Substitutions in a minibinder against an Hpt domain-containing protein

The target is an Hpt domain-containing protein from a Planctomycetales bacterium.

Target sequence: MNAKVDWDYAREAVGGSPELLQELVEIFFAEYPKLITGIQTSIESANLTDLRRFAHTLKGSLRYFGKTEAGKLSLALEEMGRDAQLEDAHQVFARLQSEVNALIPELTAFAESQTSDHDA

Starting binder sequence: SDDDDAERRELLIQLLEPLRDFYLRRRRAGDDDEDVEDLYDALRLVAAYARENGYEAAVEVFERLFQ

Computed backbone of the complex, before any changes:
């Protein structure tokens, strides 16, 4: 409930390797800002193809962290682009931003735990 | 740096096998078709990310892992 990332699931996905799990987290950090921006601009311009594509990519980027609420909202936006149903898109996007932001502290803490012992 | 790029390339390529193994385990375990499809798409995104960063060998590894 309080943890947004399913860390047992993520660890299992990479065969128990914390180094590989850190790489998944780094991929997410590298990709998610442009995906969020892409979704926002696609909604603003009513570009259904781009909305579907960016939302699909964000959903995939989240998948190894478990069945997150951010993933569910990404799927909903992908379906809105597919079905040309943008009436709720801004509301769903605002919730998506909130849920992605809620993941960041957990992902950051994990990434820092992998490097903090080596700062000196 | 060149050293950071080489290490990242190696880690990205090393990711593909355990992610494929995970996908296959969930598929064999009878997970819902939607969950299994999401895992396959996620694996394709990691492979595509590696390719976009100049690691075309990762695409070949991905293709071999699925025959």
């Amino acid at each position: 409930m309080n943890a947004k990332v399913d860390w047992d699931y993520a660890r299992e996905a990479v065969g128990g390797s914390p180094e590989l799990l850190q790489e998944l987290v780094e991929i997410f950090f590298a990709e998610y800002p442009k995906l969020i921006t892409g979704i926002q601009t696609s909604i603003e311009s009513a570009n259904l193809t781009d909305l579907r594509r960016f939302a699909h990519t964000l959903k995939g980027s989240l998948r190894y962290f478990g069945k997150t609420e951010a993933g569910k909202l990404s799927l909903a936006l992908e379906e809105m682009g597919r079905d040309a149903q943008l009436e709720d898109a801004h509301q769903v996007f605002a919730r998506l931003q909130s849920e992605v932001n809620a993941l960041i502290p957990e992902l950051t803490a994990f990434a820092e735990s992998q490097t903090s012992d080596h700062d000196a | 740096s060149d050293d950071d790029d080489a290490e990242r390339r190696e880690l990205l390529i090393q990711l593909l096998e355990p992610l494929r193994d995970f996908y296959l385990r969930r598929r064999r375990a009878g997970d819902d078709d939607e969950d299994v499809e999401d895992l396959y798409d996620a694996l394709r995104l990691v492979a595509a990310y590696a390719r976009e960063n100049g690691y075309e060998a990762a695409v070949e590894v991905f293709e071999r892992l699925f025959q």

All structures and binding effects here come from computation, not from measurement.

1. What does L11T/D41T/A42G do to the starting binder?

Prediction: The effect is positive, and this design becomes the parent. In the binder's first helix, Thr11 keeps leucine's contact with target Glu23 but loses Glu19. In the second, Thr41 hydrogen-bonds to target His56, which aspartate only grazed, and rests against Gly60. Gly42 gives up alanine's packing on target Arg63 and Tyr64. The short, polar threonine plausibly suits His56, though no substitution can be credited alone.

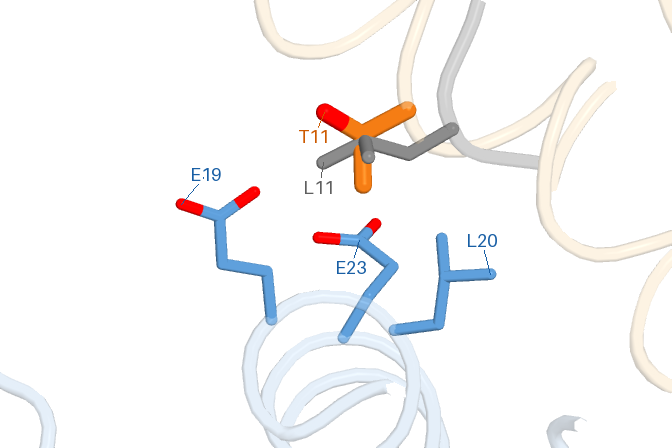
L11T beside target Glu19, Leu20 and Glu23, with the old side chain gray, the new one orange and target residues blue. Here and below, any dashes link polar atoms that lie close in one sampled model; the text goes by what most predictions agree on, which may be fewer bonds.

2. How does the parent respond to L15N/F22S/D35L?

Prediction: It is far less likely to bind, by the model. Binder Leu15 lies against target Val14, Leu20, Glu23 and Leu24, whereas asparagine just brushes Leu20. Ser22 keeps Ala13 but loses phenylalanine's contacts with target Tyr9 and Glu12. On the second helix, Leu35 cannot form aspartate's salt bridges to target Arg63 and Lys67. Both lost nonpolar cover and lost charge pairing may contribute.

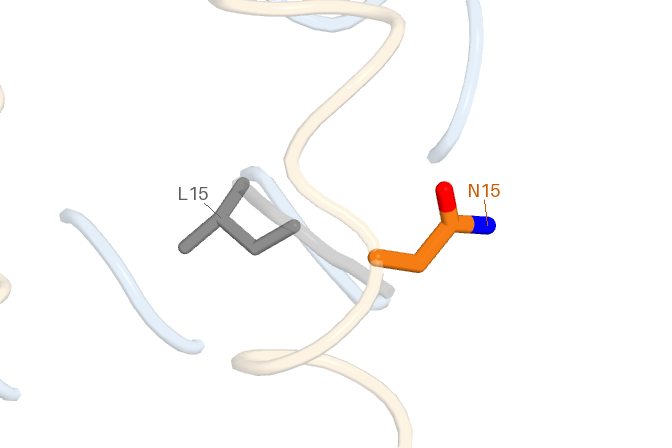
L15N, with the old binder laid onto the new pose and no target residue near enough to draw.

3. What follows from Q14T/E34W/L39A?

Prediction: These substitutions are predicted to diminish binding sharply. Binder Thr14 gains closer contact with target Leu20. Trp34 trades glutamate's salt bridge to target Lys59 for packing on Tyr9 and Arg63. Ala39 keeps a backbone hydrogen bond to target Tyr64 but loses leucine's packing there and on Arg63, and binder Asp35 loses its salt bridges. The new contacts apparently cannot compensate for the disruption around Arg63.

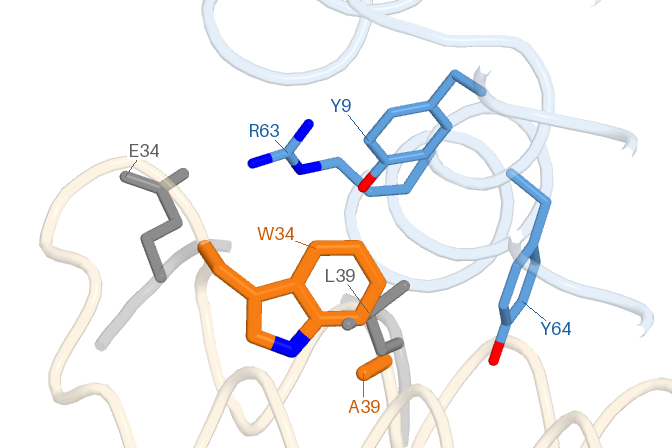
E34W/L39A with target Tyr9, Arg63 and Tyr64, the old binder laid onto the new pose.

4. What is the effect of D5K/Y49F?

Prediction: The model finds binding more likely, so both substitutions carry forward. Binder position 5 has no lasting target contact as either residue. Phe49, in the second helix, meets target Ile27, Ala30 and Glu31 just as tyrosine does, and binder Leu19 regains contact with Leu24. Dropping the hydroxyl may suit this partly nonpolar patch, but the charge reversal at position 5 could also matter.

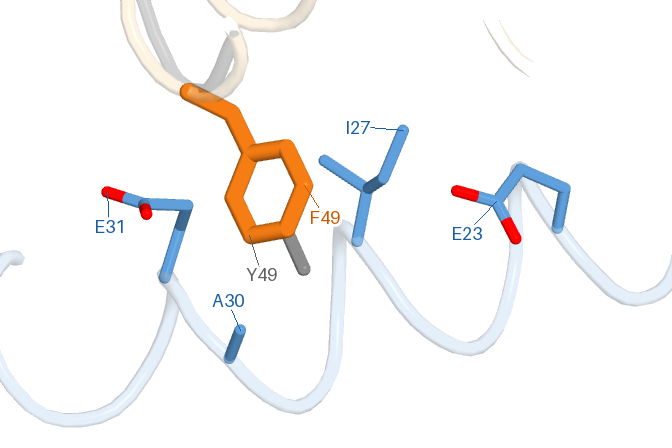
Y49F with target Glu23, Ile27, Ala30 and Glu31.

5. How does E37D, in the binder's second helix, fare?

Prediction: The effect is neutral, and the parent stays. The shorter Asp37 hydrogen-bonds to target His56, which glutamate hardly reaches, while binder Glu7 comes near the like-charged target Glu19. An added hydrogen bond need not bring a net gain.

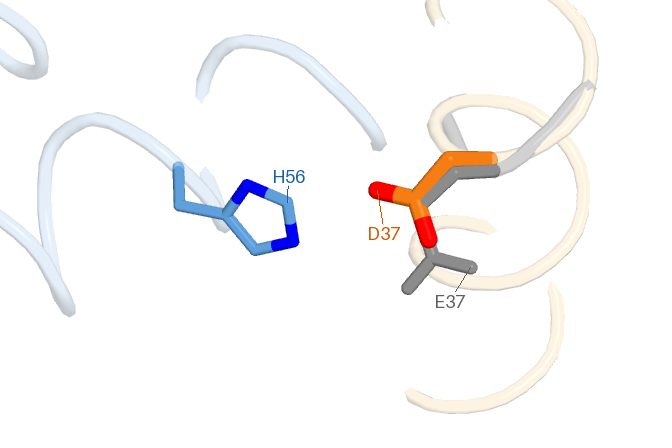
E37D with target His56.

6. What happens with L19D/F22A in the first helix?

Prediction: The effect is strongly negative, and the model cannot place the binder reliably. In the parent, Leu19 contacts target Ala13, Leu24 and Tyr64, while Phe22 covers Tyr9, Glu12 and Ala13. Putting a charge into this largely nonpolar patch and removing the neighboring ring probably undermines the anchoring of the helix.

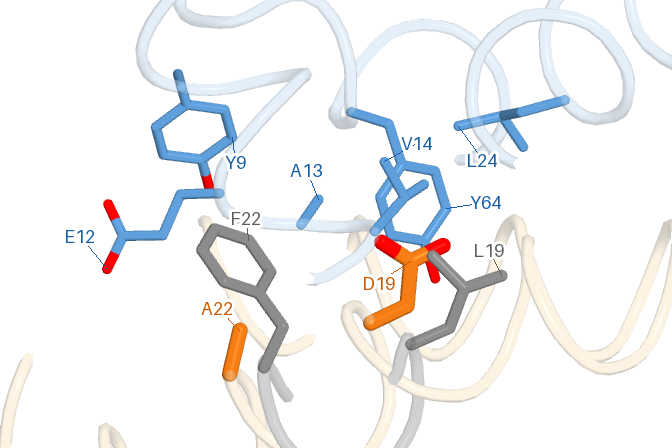
L19D/F22A laid onto the parent's pose, with target Tyr9, Glu12, Ala13, Val14, Leu24 and Tyr64.

7. What comes of L15F/E34I/D38V?

Prediction: Binding is much less likely, by the model, and no dependable bound arrangement emerges. The parent's Glu34 and Asp38 both form salt bridges to target Lys59, which isoleucine and valine cannot do. Binder Leu15 fits against target Leu20 and Glu23, where a ring may be too bulky. Without a reliable structure, these explanations remain tentative.

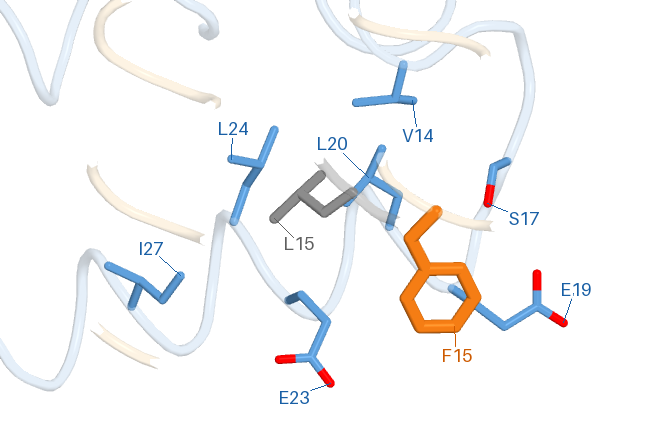
L15F near target Val14, Leu20, Glu23, Leu24 and Ile27.

8. How does L39M/F49V change the outlook?

Prediction: A large negative effect is predicted. Binder Met39 keeps leucine's contacts with target Tyr64 but loses Arg63. The smaller Val49 reaches only target Glu31, leaving Ile27 and Ala30. Salt bridges from binder Arg8 to target Glu23 and binder Glu52 to target Lys34 also disappear. The second helix seems to lose support at two separate sites.

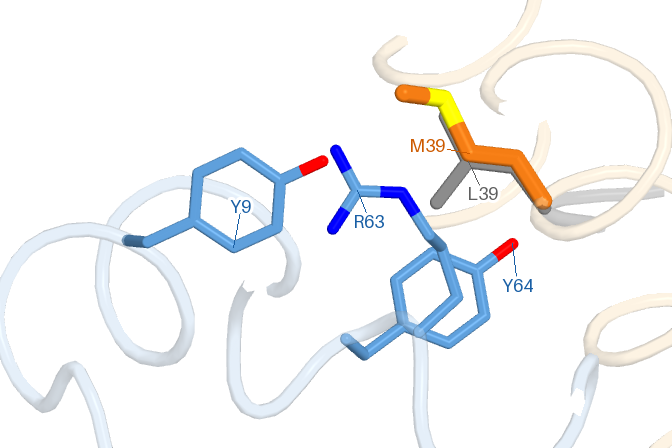
L39M with target Tyr9, Arg63 and Tyr64.

9. What does V46W do in the second helix?

Prediction: This single substitution is predicted to diminish binding greatly. Binder Val46 touches target Ile27, and tryptophan extends to Leu24 as well. However, binder Leu19 loses Leu24, and binder Arg8 loses its packing on Glu23. The large ring probably crowds the first helix away from its partners.

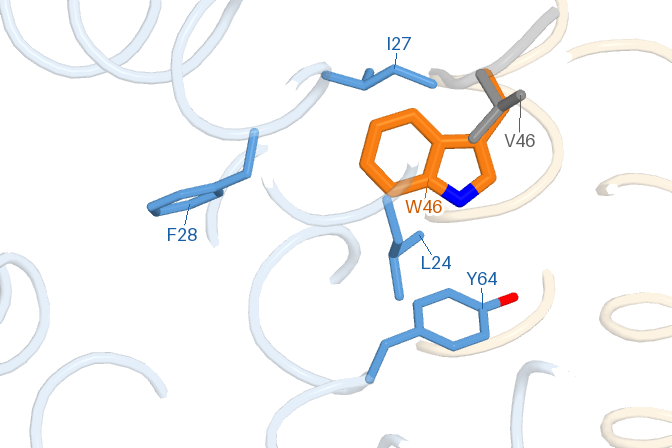
V46W with target Leu24, Ile27, Phe28 and Tyr64.

10. Where does L12F/F49Y leave the design?

Prediction: It is less likely to bind, by the model. Binder Phe12 adds target Ile27 to leucine's contact with Glu23, while binder Arg8 stops packing on Glu23. Tyr49 keeps the same partners as phenylalanine. Together with step 4, this suggests a preference for Phe49, although neither step isolates it.

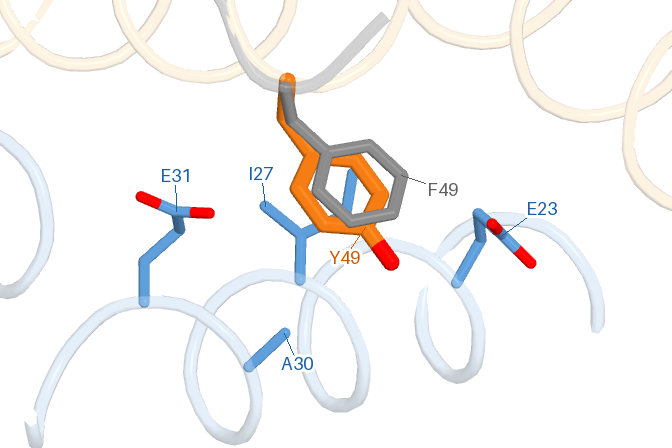
F49Y with target Glu23, Ile27, Ala30 and Glu31.

11. What about L43I, in the second helix?

Prediction: It is predicted to boost binding and joins the parent. Leucine and isoleucine both only skim target Tyr64. Elsewhere, binder Leu19 loses target Ala13 and binder Leu45 loses Ser61, so the contacts do not explain the gain.

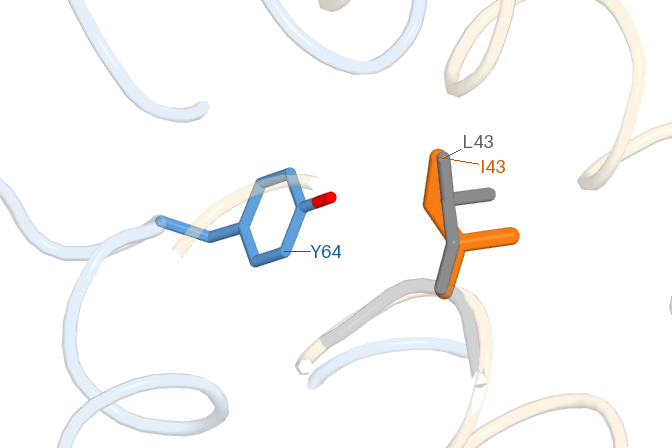
L43I with target Tyr64.

12. Does D3A, near the binder's N-terminus, make a difference?

Prediction: Modelled binding is essentially unchanged, and the substitution is not kept. Neither aspartate nor alanine holds a target contact here, so the lost charge appears unimportant.

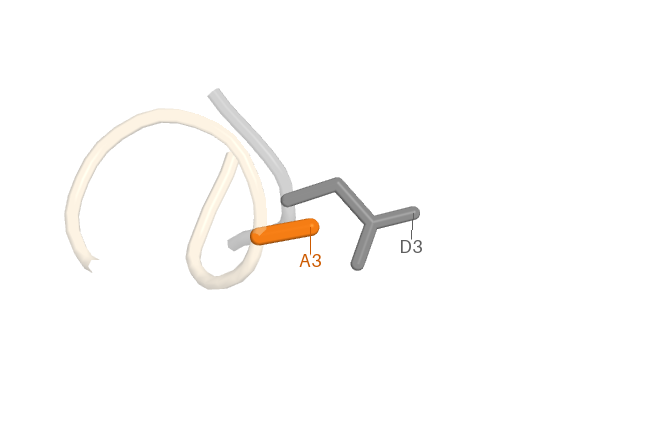
D3A, with no target residue near enough to draw.

13. How does the first helix take P18A?

Prediction: The predicted effect is positive, giving a new parent. Alanine touches target Val14 as proline does, but nearby binder residues gain contacts: Thr11 hydrogen-bonds to target Glu19, Gln14 meets Leu20, and Leu15 reaches Leu24. Proline lacks the backbone NH used in helical hydrogen bonding, so replacing it may let the helix settle more closely onto the target.

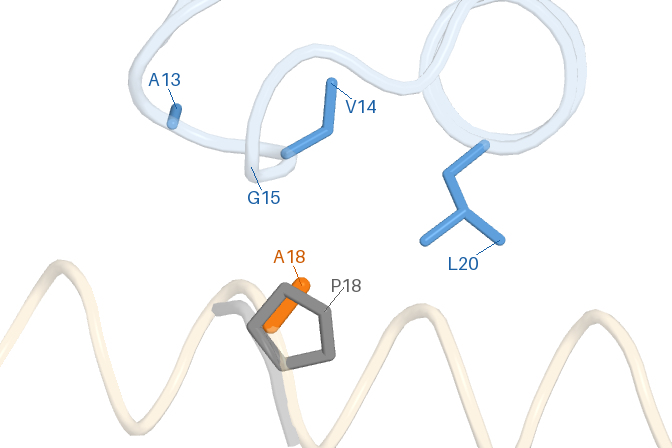
P18A with target Ala13, Val14, Gly15 and Leu20.

14. What results from D33P?

Prediction: The effect is negligible, so the parent stands. Binder position 33, early in the second helix, keeps clear of the target either way. Neighboring Glu34 loses its salt bridge to target Lys59 but also escapes the like charge of Glu78, and these changes may cancel.

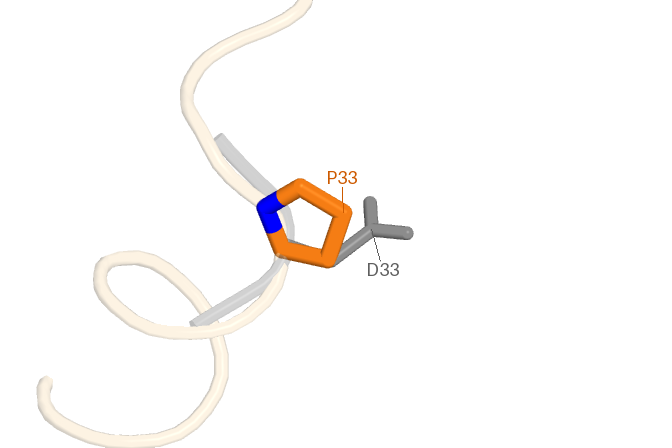
D33P, with no target residue close enough to show.

15. How does Q14R/R28A compare with the parent?

Prediction: It is about as likely to bind, and is not adopted. In the binder's first helix, Arg14 rests on target Leu20 as glutamine does, and position 28 has no stable target contact before or after. Binder Arg25 loses its hydrogen bond to the backbone of target Glu12 at no evident cost.

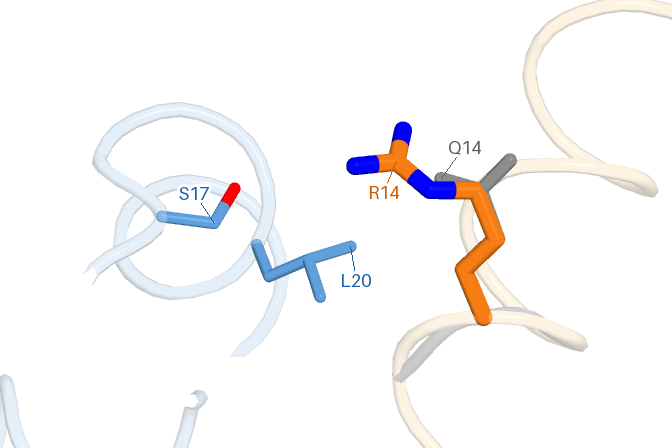
Q14R with target Ser17 and Leu20.

16. What is the outcome of L19F/R25M/F49K?

Prediction: Expected binding is greatly diminished. Binder Phe19 keeps target Tyr64 but exchanges Ala13 for Leu24. Met25 only packs on target Glu12, where arginine bonds to the backbone. Lys49 forms a salt bridge with target Glu31 but abandons the ring's packing on Ile27 and Ala30. As in step 8, uncovering that patch may be costly, though other substitutions again share the blame.

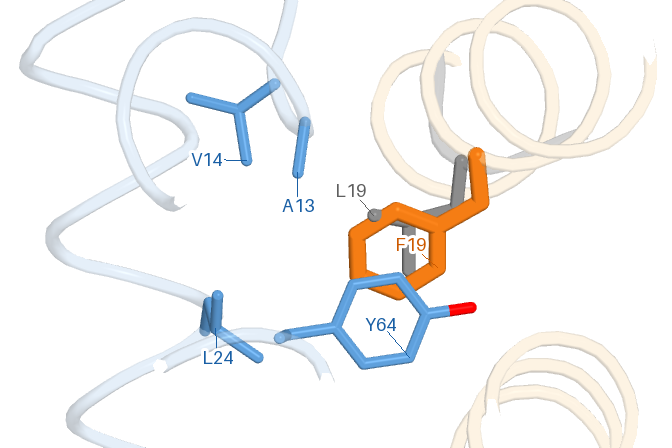
L19F with target Ala13, Val14, Leu24 and Tyr64.

17. What happens when Q14R/E37D are combined?

Prediction: There is no appreciable effect, and the parent is retained. Binder Arg14 keeps target Leu20 and adds a salt bridge to Glu19, while Asp37 again hydrogen-bonds to target His56. Such polar contacts may only replace interactions with water.

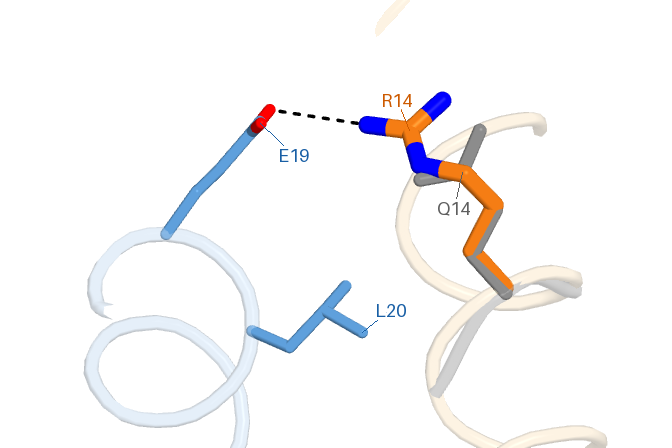
Q14R with target Glu19 and Leu20.

18. What does D2A/Y23L/A48S bring?

Prediction: Binding is about equally likely, by the model, so the parent remains. None of these binder positions holds onto the target before or after. Binder Phe22 gains target Tyr64, while Asp35 stops packing on Arg63 and Phe49 on Glu31, shifts that seem to balance out.

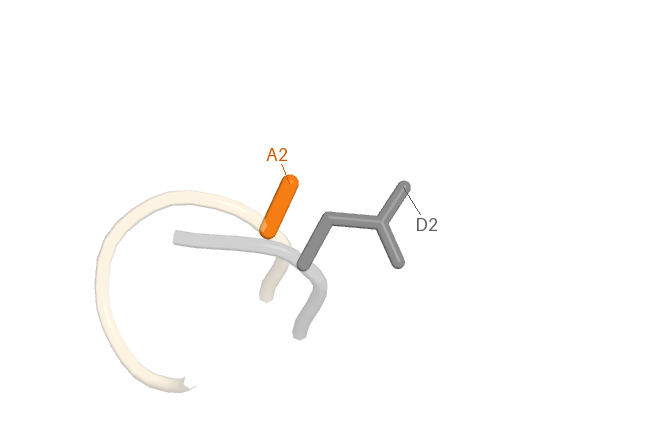
D2A, with no target residue within drawing range.

The best design is the one from step 13, carrying D5K/L11T/P18A/D41T/A42G/L43I/Y49F. It has a confidently modelled interface and is predicted to be far more likely to bind than the starting design.

Final binder sequence: SDDDKAERRETLIQLLEALRDFYLRRRRAGDDDEDVEDLYTGIRLVAAFARENGYEAAVEVFERLFQ

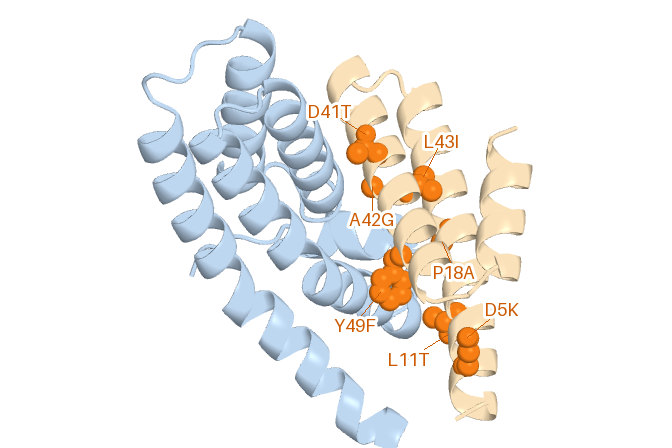
The final complex, with the target pale blue, the binder pale orange and side chains that differ from the start as orange spheres.

What does this target want from a binder? The predictions favor two helices with well-fitted nonpolar side chains. On the first, binder Leu15, Leu19 and Phe22 cover target Leu20, Leu24, Ala13, Tyr64 and Tyr9, and alanine is preferred to proline at 18. On the second, the favored arrangement puts Leu39 against target Arg63 and Tyr64, a compact valine at 46 against Ile27, and phenylalanine at 49 over Ile27 and Ala30. Isoleucine at 43 is predicted to help, for unclear reasons.

The predictions also favor keeping acidic binder residues, especially Asp35 and Asp38, opposite target Lys59, Arg63 and Lys67, with Thr41 beside His56. Much of this evidence comes from grouped substitutions, so individual contributions are uncertain. The changes to avoid are tryptophan at 46 and combinations that shrink the nonpolar anchors, make them polar or strip the acidic cluster. Extra polar contacts from positions 14 and 37 offer no predicted gain.